# Tuning a nanobody against a bacterial lumazine-binding protein

The target, a bacterial lumazine-binding protein: MTEREQVLAVVQGYFDALYNGSVEGFRAIFHPQAQLFTAEGGNEAALDFESYMQRVAGRVAPASRNDQRFDEVVSATIASPTTAHVRVKDALAPNHFVDELLLVKFADGWKIVCKAYAYNNAARAG

The starting nanobody: QVQLQESGGGLVQAGGSLRLSCAASGSSIRYAIVGWYRQAPGKQREFVAISLGTYTDYAGSVKGRFTISRDNAKNTVYLQMNSLEPEDTAVYYCNVYKSPTLYWGQGTQVTVSA

Computed backbone of the complex, before any changes:
Amino acid sequence: MTEREQVLAVVQGYFDALYNGSVEGFRAIFHPQAQLFTAEGGNEAALDFESYMQRVAGRVAPASRNDQRFDEVVSATIASPTTAHVRVKDALAPNHFVDELLLVKFADGWKIVCKAYAYNNAARAG
Amino acid sequence: QVQLQESGGGLVQAGGSLRLSCAASGSSIRYAIVGWYRQAPGKQREFVAISLGTYTDYAGSVKGRFTISRDNAKNTVYLQMNSLEPEDTAVYYCNVYKSPTLYWGQGTQVTVSA
Repeated sequence: MTEREQVLAVVQGYFDALYNGSVEGFRAIFHPQAQLFTAEGGNEAALDFESYMQRVAGRVAPASRNDQRFDEVVSATIASPTTAHVRVKDALAPNHFVDELLLVKFADGWKIVCKAYAYNNAARAG
Repeated sequence: QVQLQESGGGLVQAGGSLRLSCAASGSSIRYAIVGWYRQAPGKQREFVAISLGTYTDYAGSVKGRFTISRDNAKNTVYLQMNSLEPEDTAVYYCNVYKSPTLYWGQGTQVTVSA
């Protein structure tokens, strides 16, 4: 598999983990020291990975409600043999998001090291 | 668990077109990473095209000439190949990645004559 294919496989794992609310799925694809950030409209958050996993575990998974998936890869850039950026869109009903994912290739594969995200509710299909 | 069957290959003159199909069974490809690869005689298998949802990317040698697409209702991946050159002669393979497994088709021969 090319580096692009490997990065897209991580992003596929991200979408599946998000939909299924799978802490184990996120642990497979995030670096354990990953950071998550948002600052939109008074909804500021700066989370380490374990705090993010607590949020995932504490919410109802989209799959348990059979929510429609809005997964989209907007762009994927392999900036070097070991660094990548992927912009994605996804949803946790009723909210839609744009996520900026930064990835680094470690000895055990590509991992997400940062997610910066914002609401994208103007783009949702109603 | 996913089975893939390519079709649509054949002999075509340079400048011509072909459309390859890859029918998937056993599982839906709706959220899968799908791709096309090719292998010319005596060469290593090389990347041609990839798709995840609406995202697509291509090898530089085929950009602007080839288009990957899918029809989720038919569970089928396509490769539209236009402006074919003799250098495009190869066995073409589709693949589908559904974590953690990468599934391959059996391949279809494309031969482009001068």

The site centres on a target helix carrying R4, E5, L8, A9 and Q12, with nearby support from loop residue R69 and a strand running from V73 to A76. The nanobody meets it with all three CDR loops and framework residue Y37. Residues are numbered sequentially along each chain, not by an antibody scheme.

Nothing here was tested at the bench: every structure and every effect on binding comes from a model. Each candidate changes the nanobody and is compared with the parent sequence, the best design up to that point.

## 1. What does I33->L/P100->G do?

Prediction: This candidate is predicted to bind far better and becomes the parent sequence.

In CDR1, L33 rests on the target's L8, A9 and Q12, as isoleucine did, while CDR3 position 100 has no lasting contact either way. The nanobody's F47 now reaches target E5 and its L52 reaches V11 and Q12, though Y97 loses a backbone hydrogen bond to Q12. Leucine's shape or glycine's flexibility may let the binder settle closer, but the two cannot be separated.

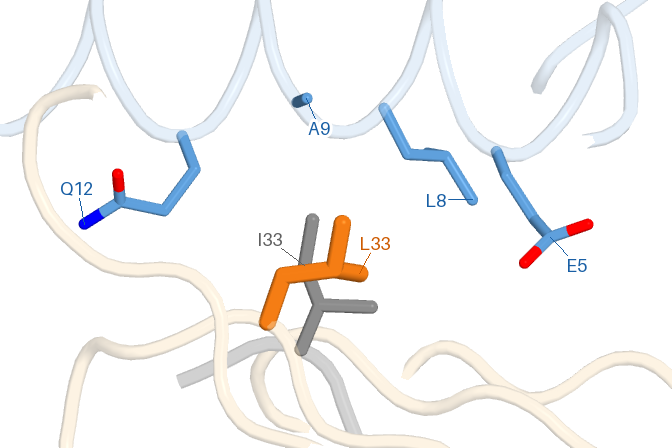
I33->L beside target E5, L8, A9 and Q12, with the old side chain gray, the new one orange and the target's residues blue. Dashes in these pictures mark polar contacts in a single prediction; the text goes by what most predictions agree on, which may be fewer bonds.

## 2. How does Y31->S/L52->Q fare?

Prediction: The candidate is far less likely to bind, by the model.

In the parent sequence, Y31 of CDR1 leans on target R69, and L52 of CDR2 covers V11, Q12, F15 and V73. With the changes, the model cannot place the nanobody reliably. Shrinking one side chain and putting a polar amide on a mostly oily patch could each contribute.

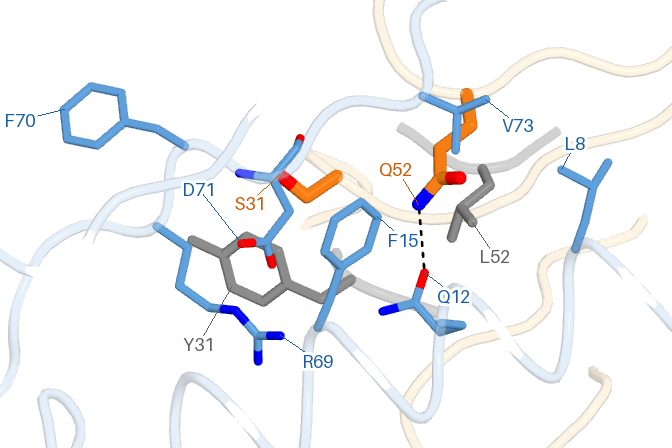
L52->Q and Y31->S near target Q12, F15, R69 and V73.

## 3. What about Y31->Q/L33->I?

Prediction: Binding is predicted to be far worse.

Q31 keeps the backbone hydrogen bond to target Q12 but leaves R69, and I33 no longer touches Q12. The contacts that the binder's F47 and L52 gained in candidate 1 vanish, which hints that they depend on L33. New ones, from binder N95 to E5 and Y97 to M1, apparently do not compensate.

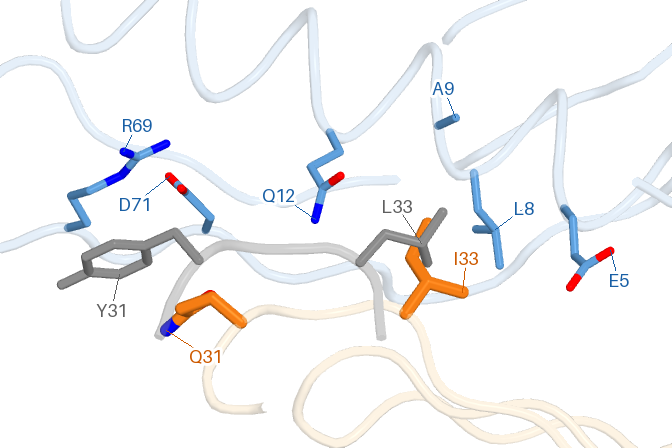
L33->I and Y31->Q with target L8, A9, Q12 and R69.

## 4. What comes of Y31->L/L52->M?

Prediction: It is predicted to bind about as well, and the parent sequence stays.

L31 keeps tyrosine's contacts with target Q12 and R69. M52 trades V11 for L8 and holds on to Q12, F15 and V73. Elsewhere gains and losses are mixed: binder Y97 regains its backbone bond to Q12, while L33 slips off A9 and Q12. Sizeable nonpolar side chains seem acceptable at both positions, at least together.

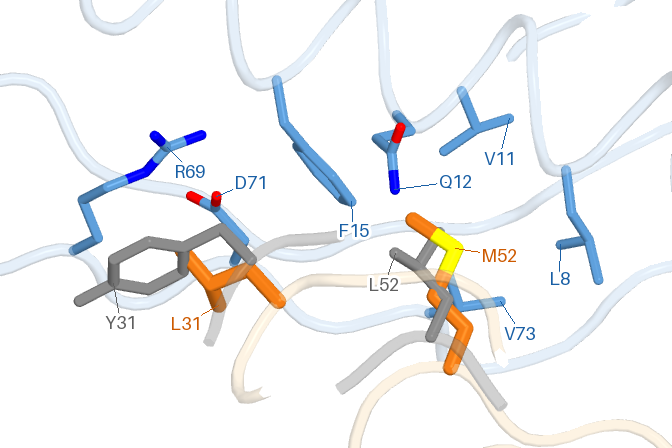
L52->M and Y31->L among target L8, Q12, F15, R69 and V73.

## 5. Where does Y55->W/Y97->F lead?

Prediction: The model makes this candidate far less likely to bind.

In CDR2, W55 still covers target L8, V73 and A76, but only brushes against R4, where tyrosine made a hydrogen bond. In CDR3, F97 touches A9 as before. Both changes remove a hydroxyl, and the lost bond to R4 is the more visible suspect.

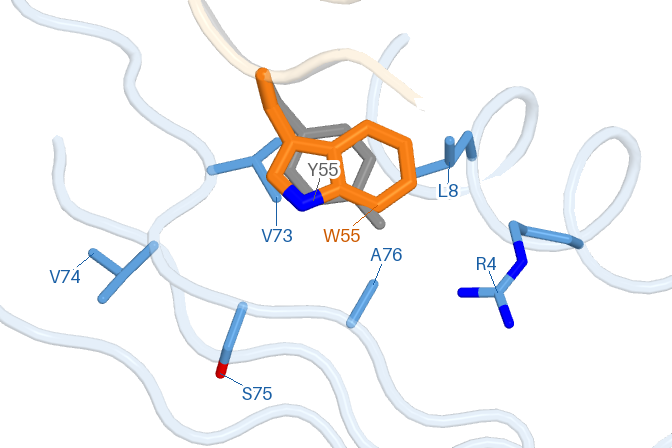
Y55->W beside target R4, L8, V73 and A76.

## 6. What happens with Y31->R/L33->F?

Prediction: The pair is predicted to bind far worse.

No dependable binding arrangement emerges. Arginine at 31 would bring a positive charge toward target R69, and phenylalanine may be too bulky for leucine's spot against L8, A9 and Q12.

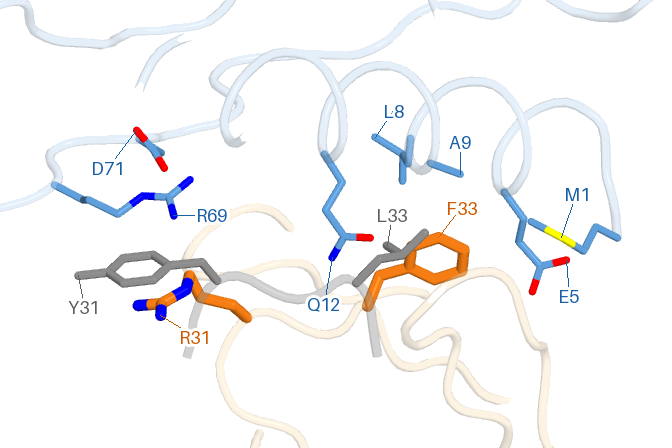
L33->F and Y31->R near target L8, A9, Q12 and R69.

## 7. What is the effect of K98->R/S99->L?

Prediction: This CDR3 variant is predicted to bind worse.

K98 only grazes the target, whereas R98 forms a salt bridge with D16 but also comes near the like charge of R69. L99 lies against D16 and gives up serine's hydrogen bonds to D16 and Q12. The repulsion and lost bonds may together outweigh the salt bridge.

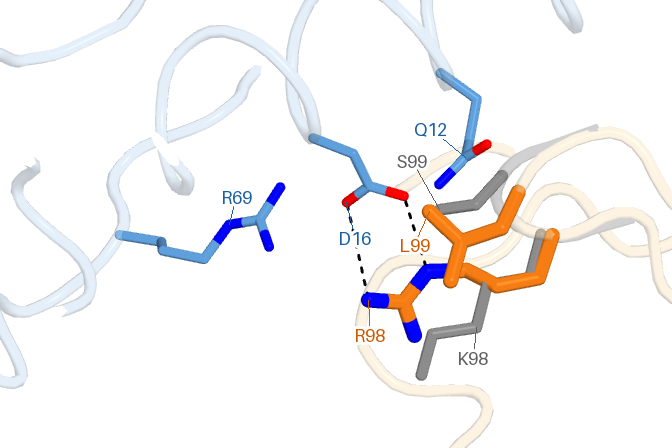
S99->L and K98->R with target Q12, D16 and R69.

## 8. What does Y31->N do on its own?

Prediction: By the model, it is far less likely to bind.

N31 retains both the backbone hydrogen bond to target Q12 and the contact with R69, so the contacts do not explain the drop. Perhaps a small amide covers the arginine less well than tyrosine or leucine. As a lone change, it shows that the side chain at 31 matters to the model.

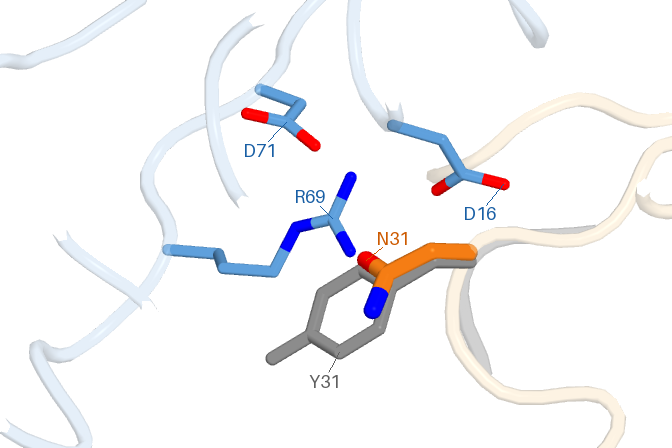
Y31->N near target D16, R69 and D71.

## 9. How about Y31->E/Y55->N?

Prediction: The model predicts far worse binding.

It finds no convincing placement for the nanobody. Glutamate could in principle pair with target R69, but two rings are gone at once, and asparagine is probably too short to span R4, L8, V73 and A76 as Y55 does.

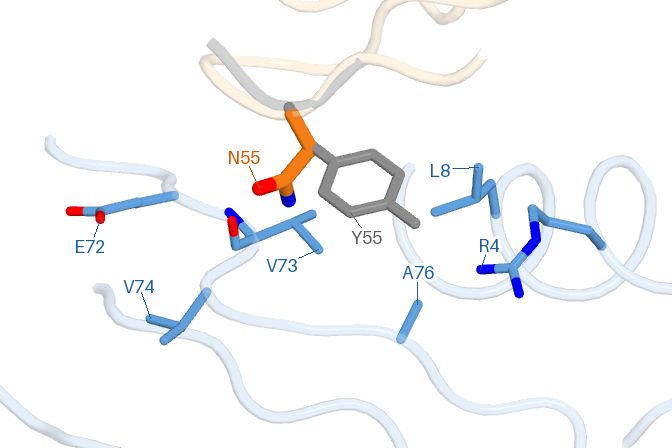
Y55->N laid onto the parent's pose, near target R4, L8, V73 and A76.

## 10. What follows from Y97->T?

Prediction: The candidate is predicted to bind better and takes over as the parent sequence.

Y97 sat against target A9, while the smaller threonine only skims A9 and Q12. Binder S99 gains a backbone hydrogen bond to D16, and L52 loses touch with V11. Removing the ring may let CDR3 lie more comfortably along the helix.

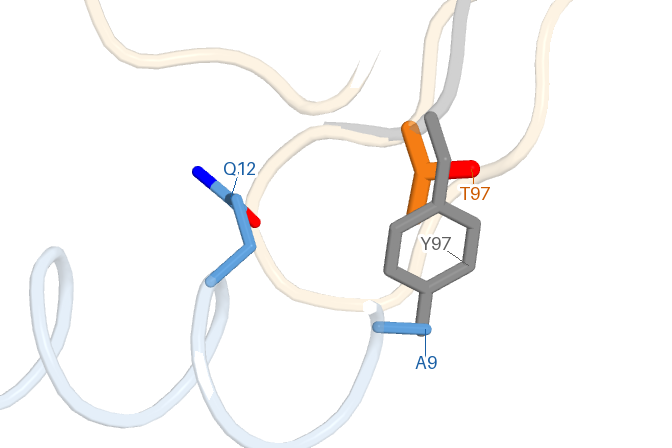
Y97->T beside target A9 and Q12.

## 11. How does Y55->L/S99->A compare?

Prediction: It is far less likely to bind, according to the model.

L55 reaches only target V73, giving up L8, A76 and the hydrogen bond to R4. A99 keeps its backbone bonds to Q12 and D16 but has no hydroxyl to offer D16. Binder L52 also leaves F15. The interface thins at both ends, so either change could be responsible.

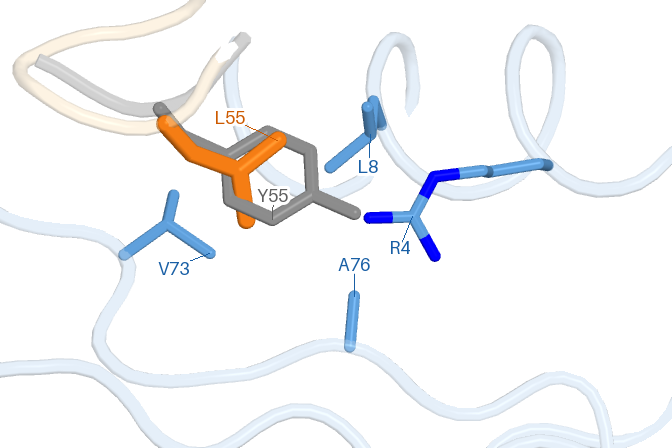
Y55->L with target R4, L8, V73 and A76.

## 12. What results from L33->E/Y55->R?

Prediction: This one is predicted to bind far worse.

The model cannot settle on a complex. Both changes bring charge to side chains that flank target L8, where burying it is probably costly, and R55 would also face the positive R4.

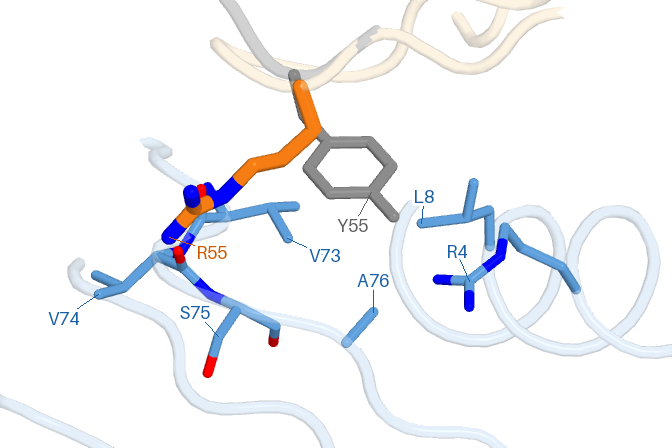
Y55->R laid onto the parent's pose, near target R4, L8, V73 and A76.

## 13. What does I50->L/S99->Y bring?

Prediction: Binding is much less likely, by the model.

In CDR2, L50 touches target E5 and L8 just as isoleucine did. Y99 loses all of serine's hydrogen bonds and hardly meets Q12 or D16, while binder L52 leaves F15. The visible damage points to a ring too large for position 99, though L50 may share the blame.

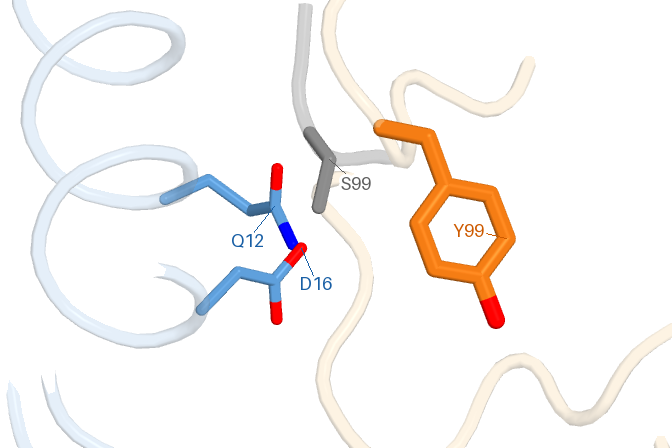
S99->Y beside target Q12 and D16.

## 14. What about A32->D/S99->A?

Prediction: The candidate is predicted to bind far worse.

In CDR1, A32 had only a glancing contact with target Q12. D32 hydrogen-bonds to it but sits near the negative D16, and A99 loses its hold on the target. Binder L33 and T97 gain backbone bonds to Q12, while Y31 loses its own and L52 leaves F15. Charge repulsion may add to the cost of removing serine.

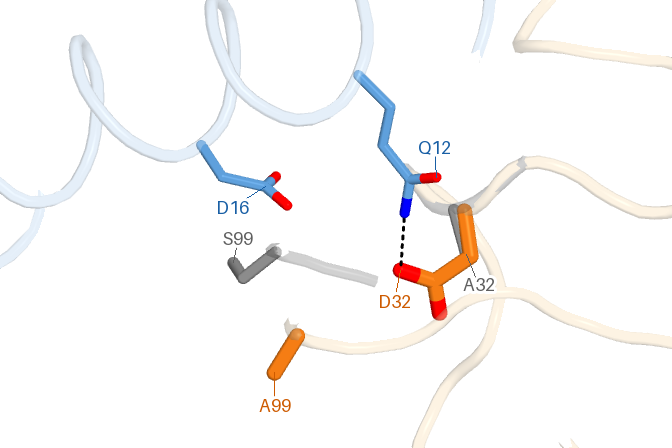
S99->A and A32->D with target Q12 and D16.

## 15. How does Y55->E/G100->E turn out?

Prediction: The model rates it far less likely to bind.

The nanobody's position becomes uncertain. Glutamate at 55 might attract target R4, but it is a poor match for L8, V73 and A76. G100 scarcely touches Q12, so any harm from replacing it may come through the shape or charge of CDR3.

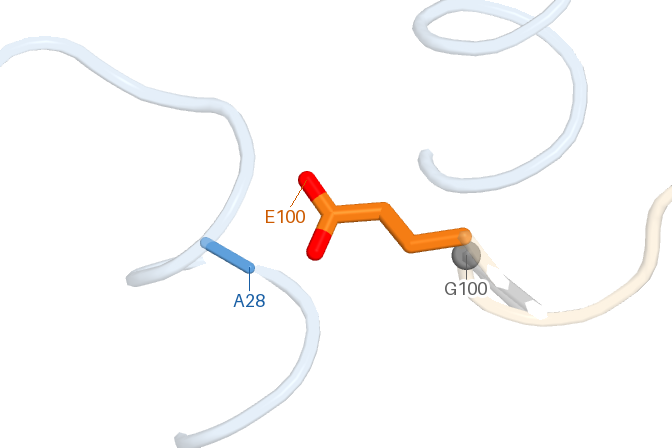
G100->E laid onto the parent's pose, with target A28.

## 16. What happens with L33->I/T54->S?

Prediction: Far worse binding is predicted.

These mild changes leave no reliable modelled complex, although T54 in CDR2 has no regular contact with the target. As in candidate 3, isoleucine's branch near the backbone may fit less well against L8, A9 and Q12. The starting design did dock with I33, however, so this is at most a partial explanation.

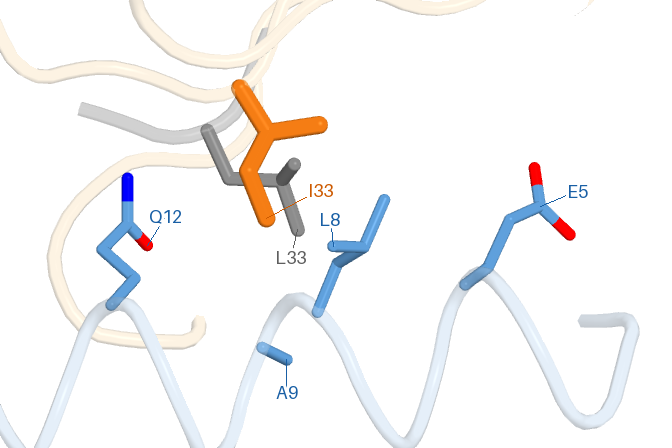
L33->I beside target E5, L8, A9 and Q12.

## 17. What is the effect of Y31->H/I50->V?

Prediction: This candidate is predicted to bind better and becomes the parent sequence.

H31 keeps a flat ring against target R69 and the backbone bond to Q12. V50, one carbon smaller, still touches E5 and L8. Binder S99 even loses its backbone bond to D16, so the contacts do not account for the gain, and neither change can claim it alone.

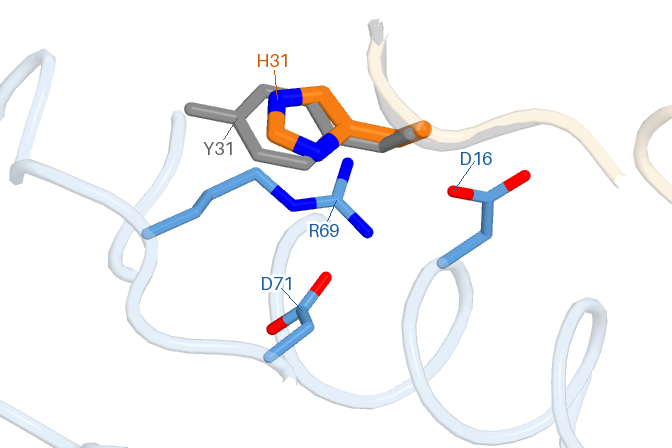
Y31->H near target D16, R69 and D71.

## 18. What does K98->Y do?

Prediction: It is about as likely to bind, by the model, so the parent sequence stays.

Lysine grazes target Q12 and D16, and tyrosine grazes only Q12. This CDR3 side chain appears to contribute little in either form.

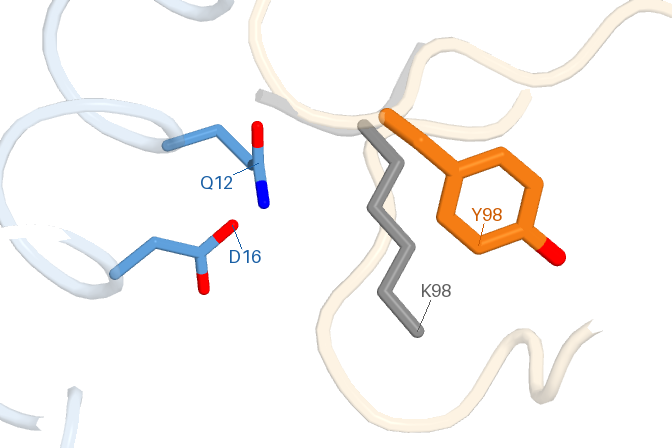
K98->Y beside target Q12 and D16.

## What this target wants

The best design is candidate 17, which carries Y31->H/I33->L/I50->V/Y97->T/P100->G and is predicted to bind far better than the start.

Its sequence: QVQLQESGGGLVQAGGSLRLSCAASGSSIRHALVGWYRQAPGKQREFVAVSLGTYTDYAGSVKGRFTISRDNAKNTVYLQMNSLEPEDTAVYYCNVTKSGTLYWGQGTQVTVSA

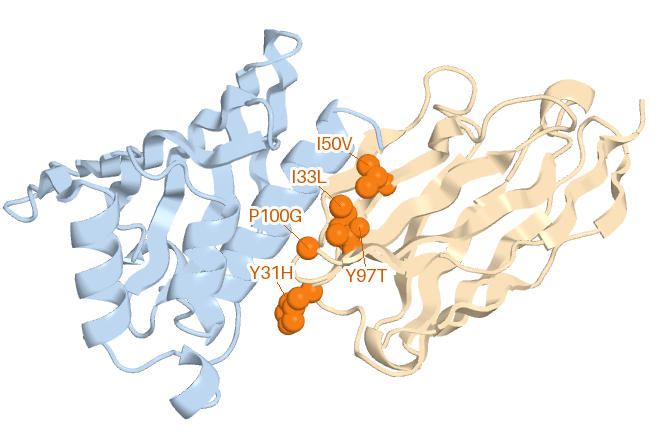
The final complex, with the target pale blue, the nanobody pale orange and the side chains that differ from the start as orange spheres.

The predictions favor a nonpolar centre: binder L33, V50 and L52 covering target L8, A9, V11, F15 and V73, with methionine apparently tolerated at 52. Framework Y37 hydrogen-bonds to target E5, and F47 lies against T2 and E5.

At one end, they favor binder Y55, which covers L8, V73 and A76 and hydrogen-bonds to R4, alongside the salt bridge from D57 to R4. At the other, they favor a small hydrogen-bonding serine at 99 for target Q12 and D16, and histidine, tyrosine or perhaps leucine at 31 against R69. Threonine is preferred to tyrosine at 97, and glycine at 100 accompanies the largest predicted gain.

The model's results argue against asparagine at 31, bulk or charge at 33, a polar residue at 52, and new charges close to like ones, such as an acid near target D16 or arginine near R69. Every candidate that replaces Y55 or S99 is also predicted to bind worse. Apart from the asparagine, these warnings come from paired changes, so they are less certain for any one residue.